# Designing a minibinder against ribosomal protein bS20

How does a binder grip a helical surface crowded with arginine and lysine? These side chains end in positive charges that need water or a polar partner, yet their long stems can pack like hydrocarbons, and nonpolar residues lie between them. That is the problem posed by our target, small ribosomal subunit protein bS20 from Halomonadaceae.

Target sequence: MANSKQARKRARQSEARRVLKSSQRSMARTFVKRVLKAIQTGDHSVAMTEFKKAQPVIDRIADKNVIAKKKAARIKSRLNARIKSLAA

Starting binder, 89 residues: SPVEDDQALVAGFPLLGRNLPELKRRILRLIARMGDTRRARRARRAIAAATSPAESRQIVNNFIDANILSDAFPGGPEDAEAEAEEEEQ

All structures and effects here come from computed models and their comparison, not from measurement.

At the outset, binder helix 4 lies across two stretches of the target, one including V32, L36 and Q40, the other running from K71 to R82. The binder's next loop and helix 5 reach target R29. Each step modifies the current lead, initially this starting design, and is judged against it.

## Step 1: D65Q and E78I

If D65Q and E78I are engineered into this binder, the target is predicted to find it a looser partner. Binder D65, in helix 4, rests against target L36, hydrogen-bonds to Q40 and forms a salt bridge with R82. Binder E78, in helix 5, pairs with target R29. The variant cannot be placed reliably, but both replacements remove a negative charge facing an arginine, a plausible cost. Neither is kept.

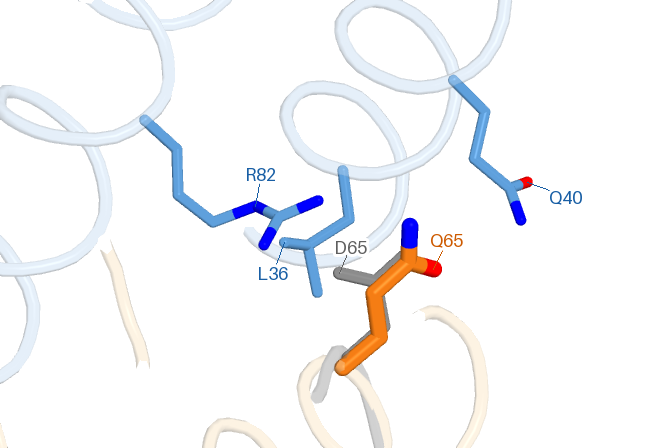
Binder D65Q near target L36, Q40 and R82, with the old side chain gray, the new one orange and target residues blue. Throughout, dashed lines are the polar contacts of just the one model drawn; the description keeps to bonds found in a majority of the models.

## Step 2: A72D and P77W

The A72D, P77W variant is modelled to bind far less strongly than the current lead. Binder A72 in helix 4 meets target I75, and binder P77 in helix 5 leans on target R29. With no dependable model of the new complex, we can only infer that a charge beside isoleucine, a bulky indole in place of proline, or both fit poorly. The lead stands.

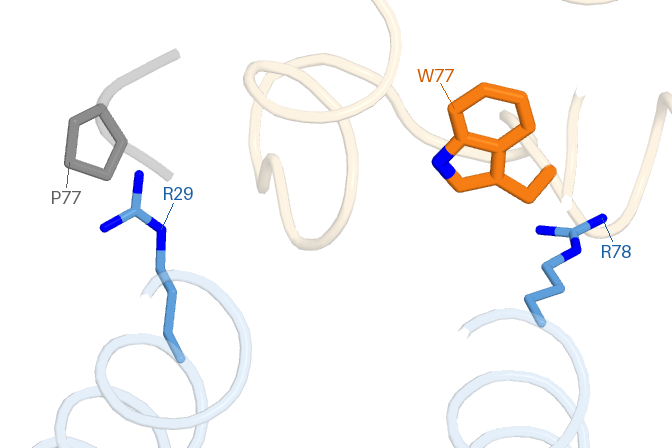
Binder P77W with target R29 and R78, the variant superimposed on the earlier design's pose.

## Step 3: D71E and A72L

For the binder in complex with the target, D71E with A72L is a predicted affinity-reducing change. In helix 4, binder D71 bridges target R74 and R78 and makes a backbone hydrogen bond with target K71, while binder A72 touches target I75. The new contacts are uncertain. Both replacements preserve chemical character while adding length, which suggests that space here is limited. The pair is dropped.

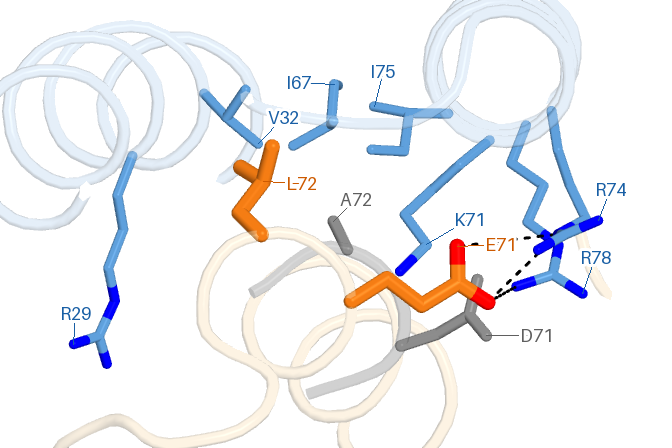
Binder D71E and A72L among target residues including K71, R74, I75 and R78.

## Step 4: D65Y and P77H

With D65Y and P77H built in, the target is expected to find the binder a far looser partner. Tyrosine cannot reproduce the salt bridge from binder D65 to target R82, and histidine replaces the compact proline against target R29. No trustworthy arrangement emerges, so lost charge and added bulk remain possible explanations only. The lead is unchanged.

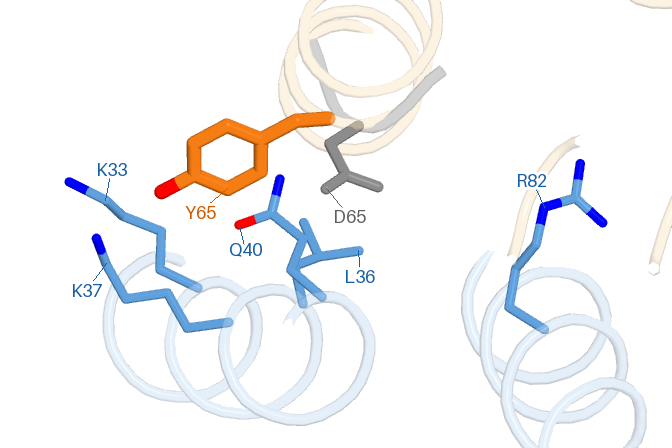
Binder D65Y with target K33, L36, K37, Q40 and R82.

## Step 5: I64V and P77V

Assessed for binding to the target, the I64V, P77V variant is computed to bind less strongly than the current lead. Binder I64 in helix 4 lies against target R82, which the shorter valine only grazes. Valine at binder position 77 loses the proline's steady contact with target R29. Packing against arginines therefore seems to matter, though the two losses cannot be weighed separately. Both replacements are discarded.

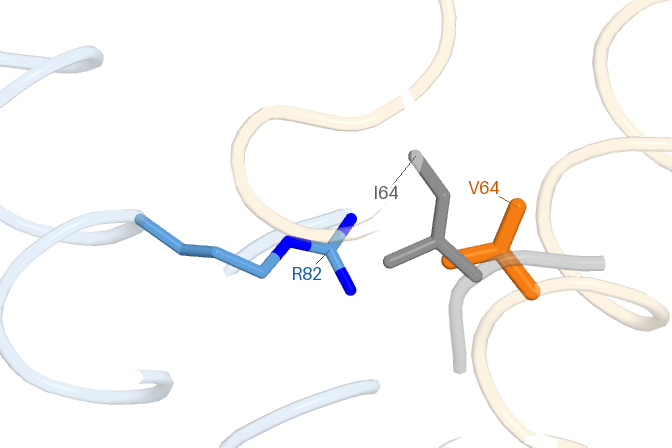
Binder I64V beside target R82.

## Step 6: D65L and F73W

D65L with F73W is an affinity-reducing change in the prediction. Binder F73, in the loop after helix 4, nestles among target R25, A28, R29 and V32, where nonpolar groups and arginine stems suit an aromatic ring. Tryptophan may be too large there, but leucine also removes the polar group that binder D65 offers target Q40 and R82. The variant's position is too uncertain to decide, and the lead stays.

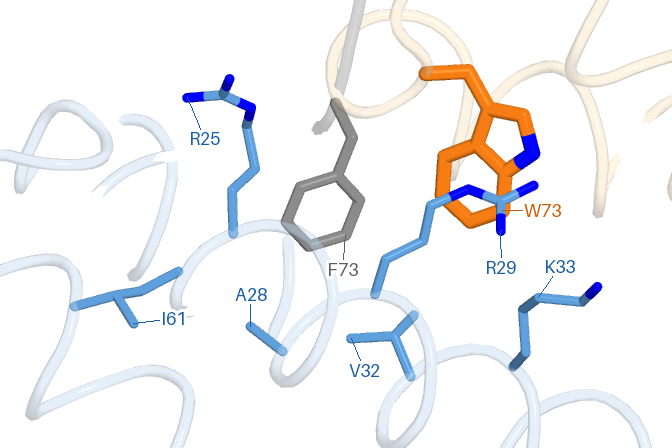
Binder F73W near target residues including R25, A28, R29 and V32, the variant overlaid on the earlier design's pose.

## Step 7: V10L and G12L

If V10L and G12L are introduced, the target is predicted to find the binder a tighter partner. Both sit in helix 1. Binder V10 skims target A81 and R82, L10 skims only R82, and position 12 has no lasting contact before or after. The new packing appears elsewhere, between binder P2 and V3 and target R78.

Leucine favors a helix more than glycine or valine does, so the pair may steady or reposition helix 1. Both replacements enter the current lead.

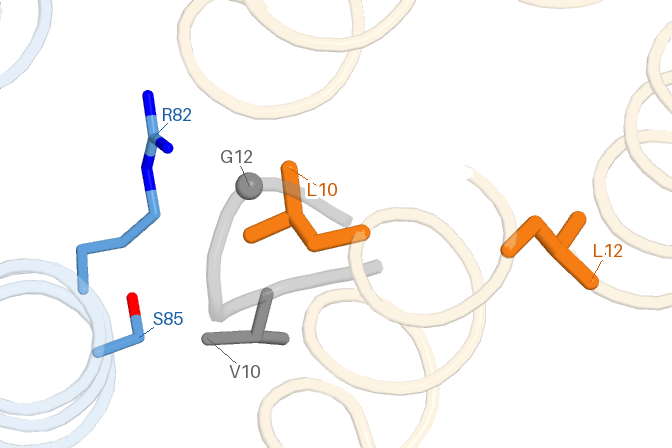
Binder V10L and G12L with target R82 and S85, the old binder superimposed on the new pose.

## Step 8: D6E and Q7E

The D6E, Q7E variant is expected to bind less strongly than the current lead. In helix 1, binder E6 retains the aspartate's salt bridge to target R78. Binder Q7 brushes target A81, R82 and S85, whereas E7 brushes only A81, and binder P2 loses its packing against target R78. Extra negative charge is thus no guarantee of improvement on a basic target, perhaps because helix placement also matters. We keep the step 7 design.

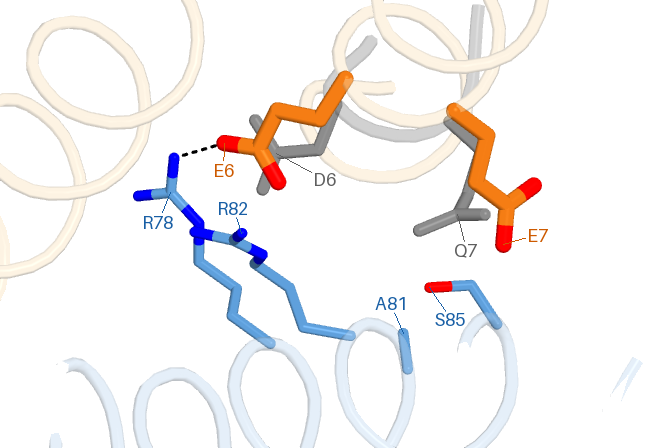
Binder D6E and Q7E facing target R78, A81, R82 and S85.

## Step 9: N62H and L69A

In the modelled complex, N62H with L69A is roughly an affinity-neutral change. Binder L69, in helix 4, covers target V32, K33 and L36, while alanine hardly reaches L36. Binder H62 makes no steady contact, and the hydrogen bonds from binder positions 58, 62 and 65 to target Q40 disappear. New packing of binder N61 on target R82 and binder I68 on target L79 may compensate. The pair is not adopted.

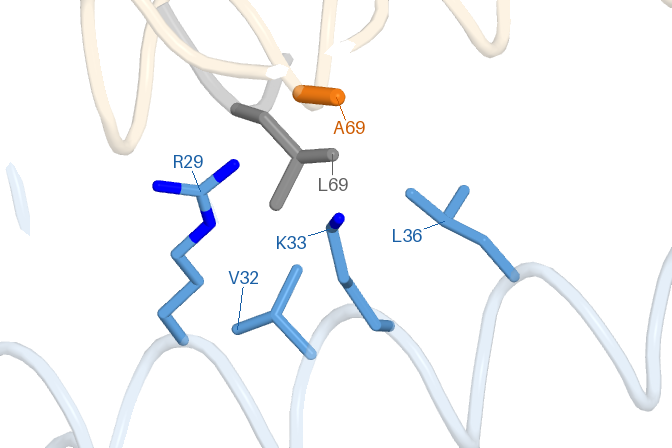
Binder L69A opposite target R29, V32, K33 and L36.

## Step 10: N67L and L69F

Given N67L and L69F, the binder is predicted to be a far looser partner for the target. Binder N67, in helix 4, only just reaches target R78, while binder L69 fits against target V32, K33 and L36. The variant has no reliable docking geometry. A rigid ring may suit that space poorly, although the leucine at 67 could also be responsible. Neither is retained.

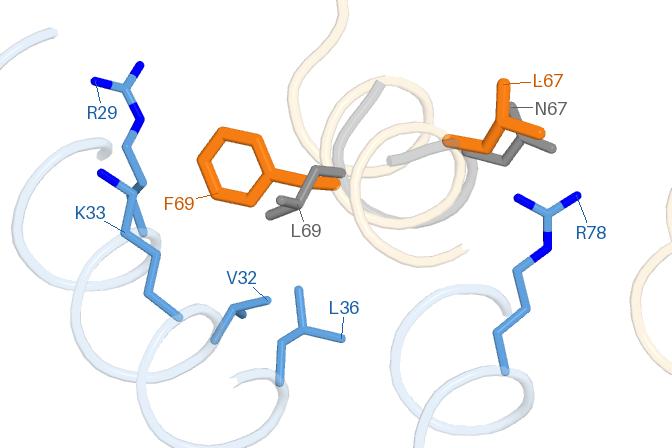
Binder N67L and L69F with target R29, V32, K33, L36 and R78.

## Step 11: N67E and L69Y

The N67E, L69Y variant is computed to bind less strongly than the current lead. Binder E67, like the asparagine, merely grazes target R78. Binder Y69 keeps target K33 and L36 but trades V32 for R29, and binder I68 gains contact with target L79. Together with step 10, this hints that position 69 accepts a smaller side chain more readily than an aromatic one. The lead remains.

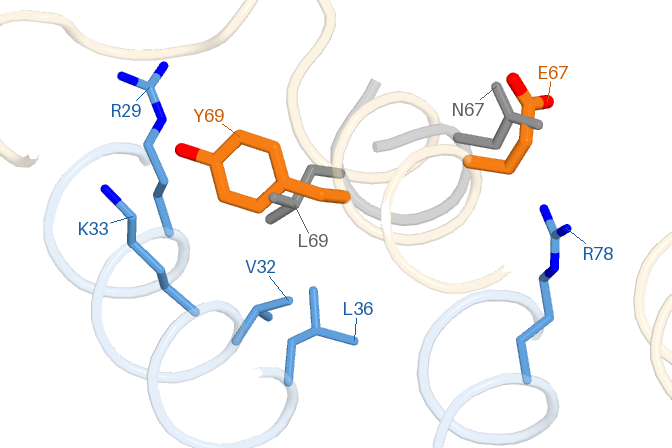
Binder N67E and L69Y with target R29, V32, K33, L36 and R78.

## Step 12: L10W and N62Y

L10W with N62Y is predicted to be about affinity-neutral. Binder W10 spreads over target A81, R82 and S85, where leucine scarcely met R82. Binder Y62 packs against target Q40 in place of a hydrogen bond. Binder Q58 also loses its bond to Q40, and binder N61 exchanges its bond to target R82 for packing. Added surface may simply offset lost polar interactions, and the pair is set aside.

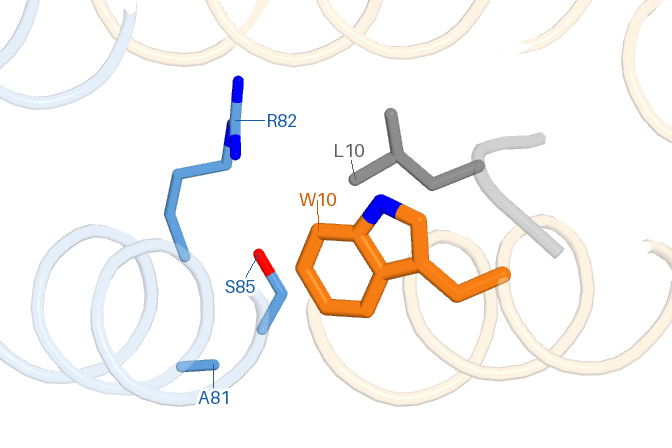
Binder L10W beside target A81, R82 and S85.

## Step 13: V3K and Q7Y

If V3K and Q7Y are placed in helix 1, the target is expected to find the binder a looser partner. Binder V3 sits against target S77 and R78. Lysine instead hydrogen-bonds to S77 and touches A81, while binder Y7 packs against target A81, which glutamine only brushed. Giving up R78 packing while bringing positive charge toward a basic surface may outweigh these gains. The lead is unaltered.

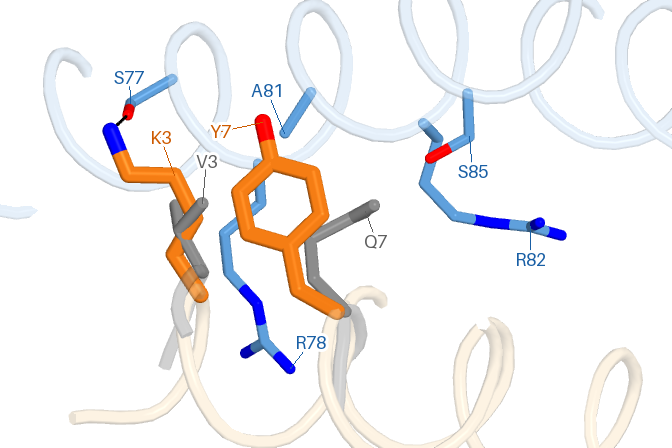
Binder V3K and Q7Y with target S77, R78, A81, R82 and S85.

## Step 14: L30Q and I64L

The L30Q, I64L variant is modelled to bind more strongly than the current lead. Binder position 30, in helix 2, has no persistent target contact with either side chain. Binder L64 rests on target R82 as isoleucine did, and new packing joins binder Q7 to target A81 and binder I68 to target L79.

Leucine branches farther from the backbone than isoleucine, which may let helices 1 and 4 settle against the target. An indirect contribution from L30Q cannot be excluded. Both are carried forward in the new lead.

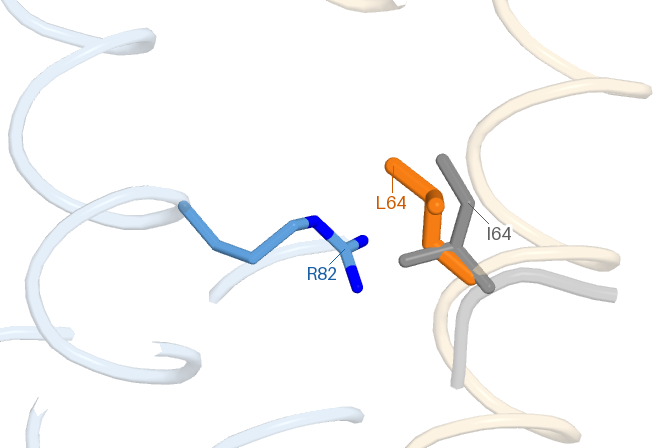
Binder I64L beside target R82.

## Step 15: R29E and N61Q

For the bound complex, binder R29E with N61Q is computed to be essentially affinity-neutral. The binder's own R29, in helix 2, makes no steady target contact, nor does the glutamate. In helix 4, binder N61 hydrogen-bonds to target R82, whereas Q61 leans on target Q40. That hydrogen bond appears replaceable, but the step 14 design remains the lead.

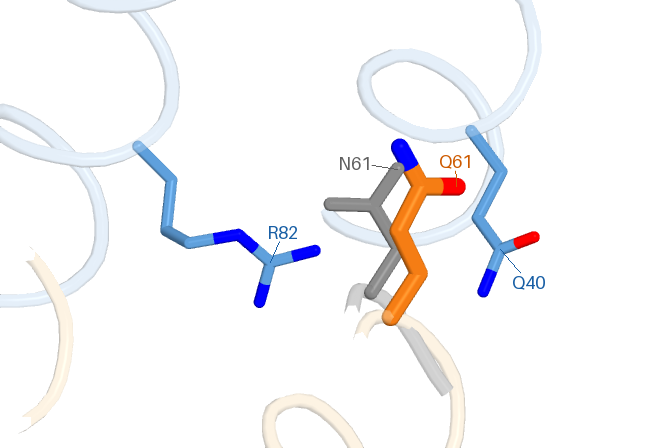
Binder N61Q with target Q40 and R82.

## Step 16: L28A and N61Q

With L28A and N61Q installed, the target is predicted to find the binder a largely unchanged partner. Binder position 28, in helix 2, lacks a stable target contact in either form. This time binder Q61 preserves the hydrogen bond to target R82, suggesting that the longer amide has more than one acceptable arrangement. Neither replacement is taken up.

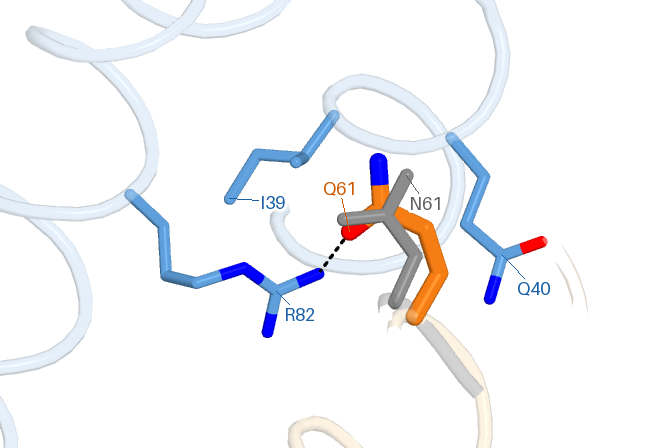
Binder N61Q near target I39, Q40 and R82.

## Step 17: D6W and N61T

The D6W, N61T variant is expected to bind less strongly than the current lead. Binder W6 gives up the salt bridge to target R78 and finds no steady contact, while binder T61 trades the bond to target R82 for packing on Q40. Binder E4 now pairs with R78, but binder P2, V3 and Q7 lose their packing on target R78, S77 and A81, respectively. A substitute salt bridge apparently does not restore the seating of helix 1. The pair is rejected.

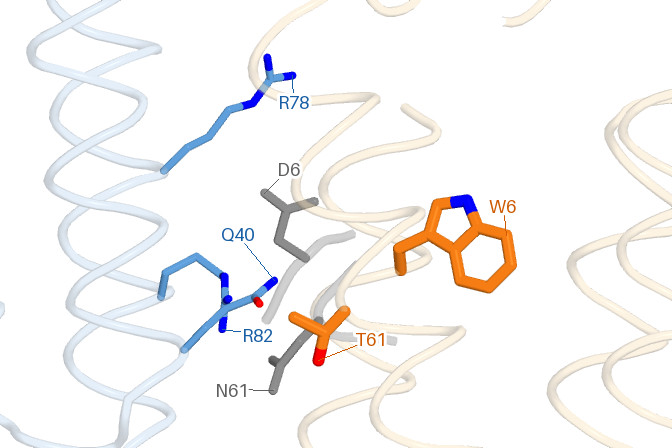
Binder D6W and N61T with target Q40, R78 and R82.

## Step 18: D65E and L69P

D65E with L69P is predicted to be a strongly affinity-reducing change. Glutamate keeps the charge of binder D65 but alters its reach toward target L36, Q40 and R82. Proline replaces a leucine that contacts target K33 and L36 and, lacking a backbone NH, may distort helix 4. This is inference, since the variant's placement is unresolved. The lead holds.

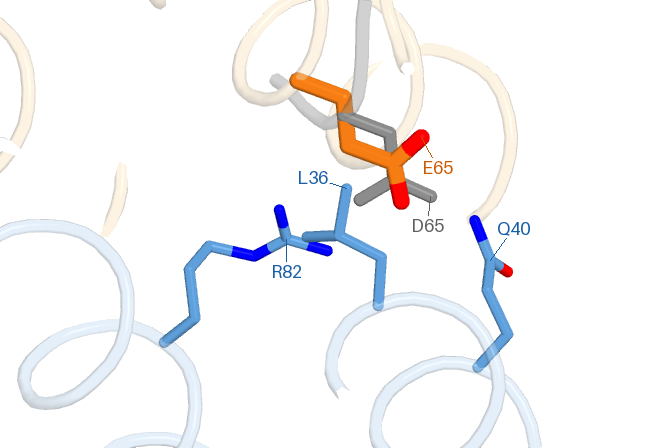
Binder D65E with target L36, Q40 and R82, the variant laid over the earlier design's pose.

## Step 19: N61Q and A82E

If N61Q and A82E are engineered in, the target is expected to find the binder much the same partner. Binder Q61 maintains the asparagine's hydrogen bond to target R82. Binder position 82, in helix 5, has no consistent target contact as alanine or glutamate, so the added charge presumably goes unused. Neither replacement is kept.

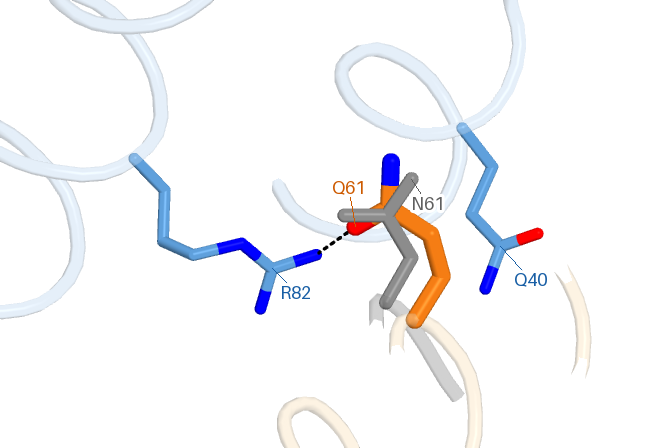
Binder N61Q alongside target Q40 and R82.

## The final design: V10L, G12L, L30Q and I64L

The best design overall is the one from step 14, which also carries the step 7 replacements. It is predicted to bind far better than the start, and its interface is modelled with confidence.

Final sequence: SPVEDDQALLALFPLLGRNLPELKRRILRQIARMGDTRRARRARRAIAAATSPAESRQIVNNFLDANILSDAFPGGPEDAEAEAEEEEQ

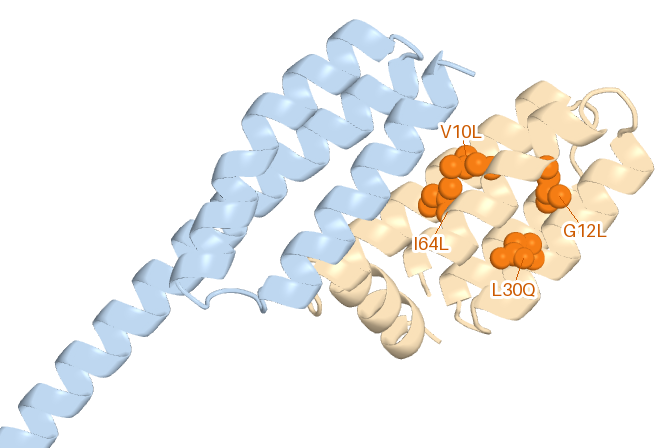
The whole final complex, with the target pale blue, the binder pale orange and side chains that differ from the start as orange spheres.

## What this target wants from a binder

The predictions favor acids placed directly against target arginines: binder D65 at R82, D71 at R74 and R78, D6 at R78, and E78 at R29. Around them, they favor closely fitted nonpolar groups: binder L64 on target R82, I68 on R78 and L79, L69 on K33 and L36, a small A72 on I75, F73 among R25, A28, R29 and V32, and P77 on R29. In binder helix 1, the leucine pair at 10 and 12 accompanies added packing by P2 and V3.

Binder positions 61 and 62 appear more permissive, and alanine at 69 is tolerated alongside H62. The predictions disfavor variants that replace binder D6, D65 or P77, enlarge residues 71 to 73, put an aromatic ring or proline at 69, or put lysine at 3. Because every step changes two residues, these preferences are inferred from pairs. Together they favor keeping the existing charge pairs and refining the packing around them, over simply adding bulk or negative charge.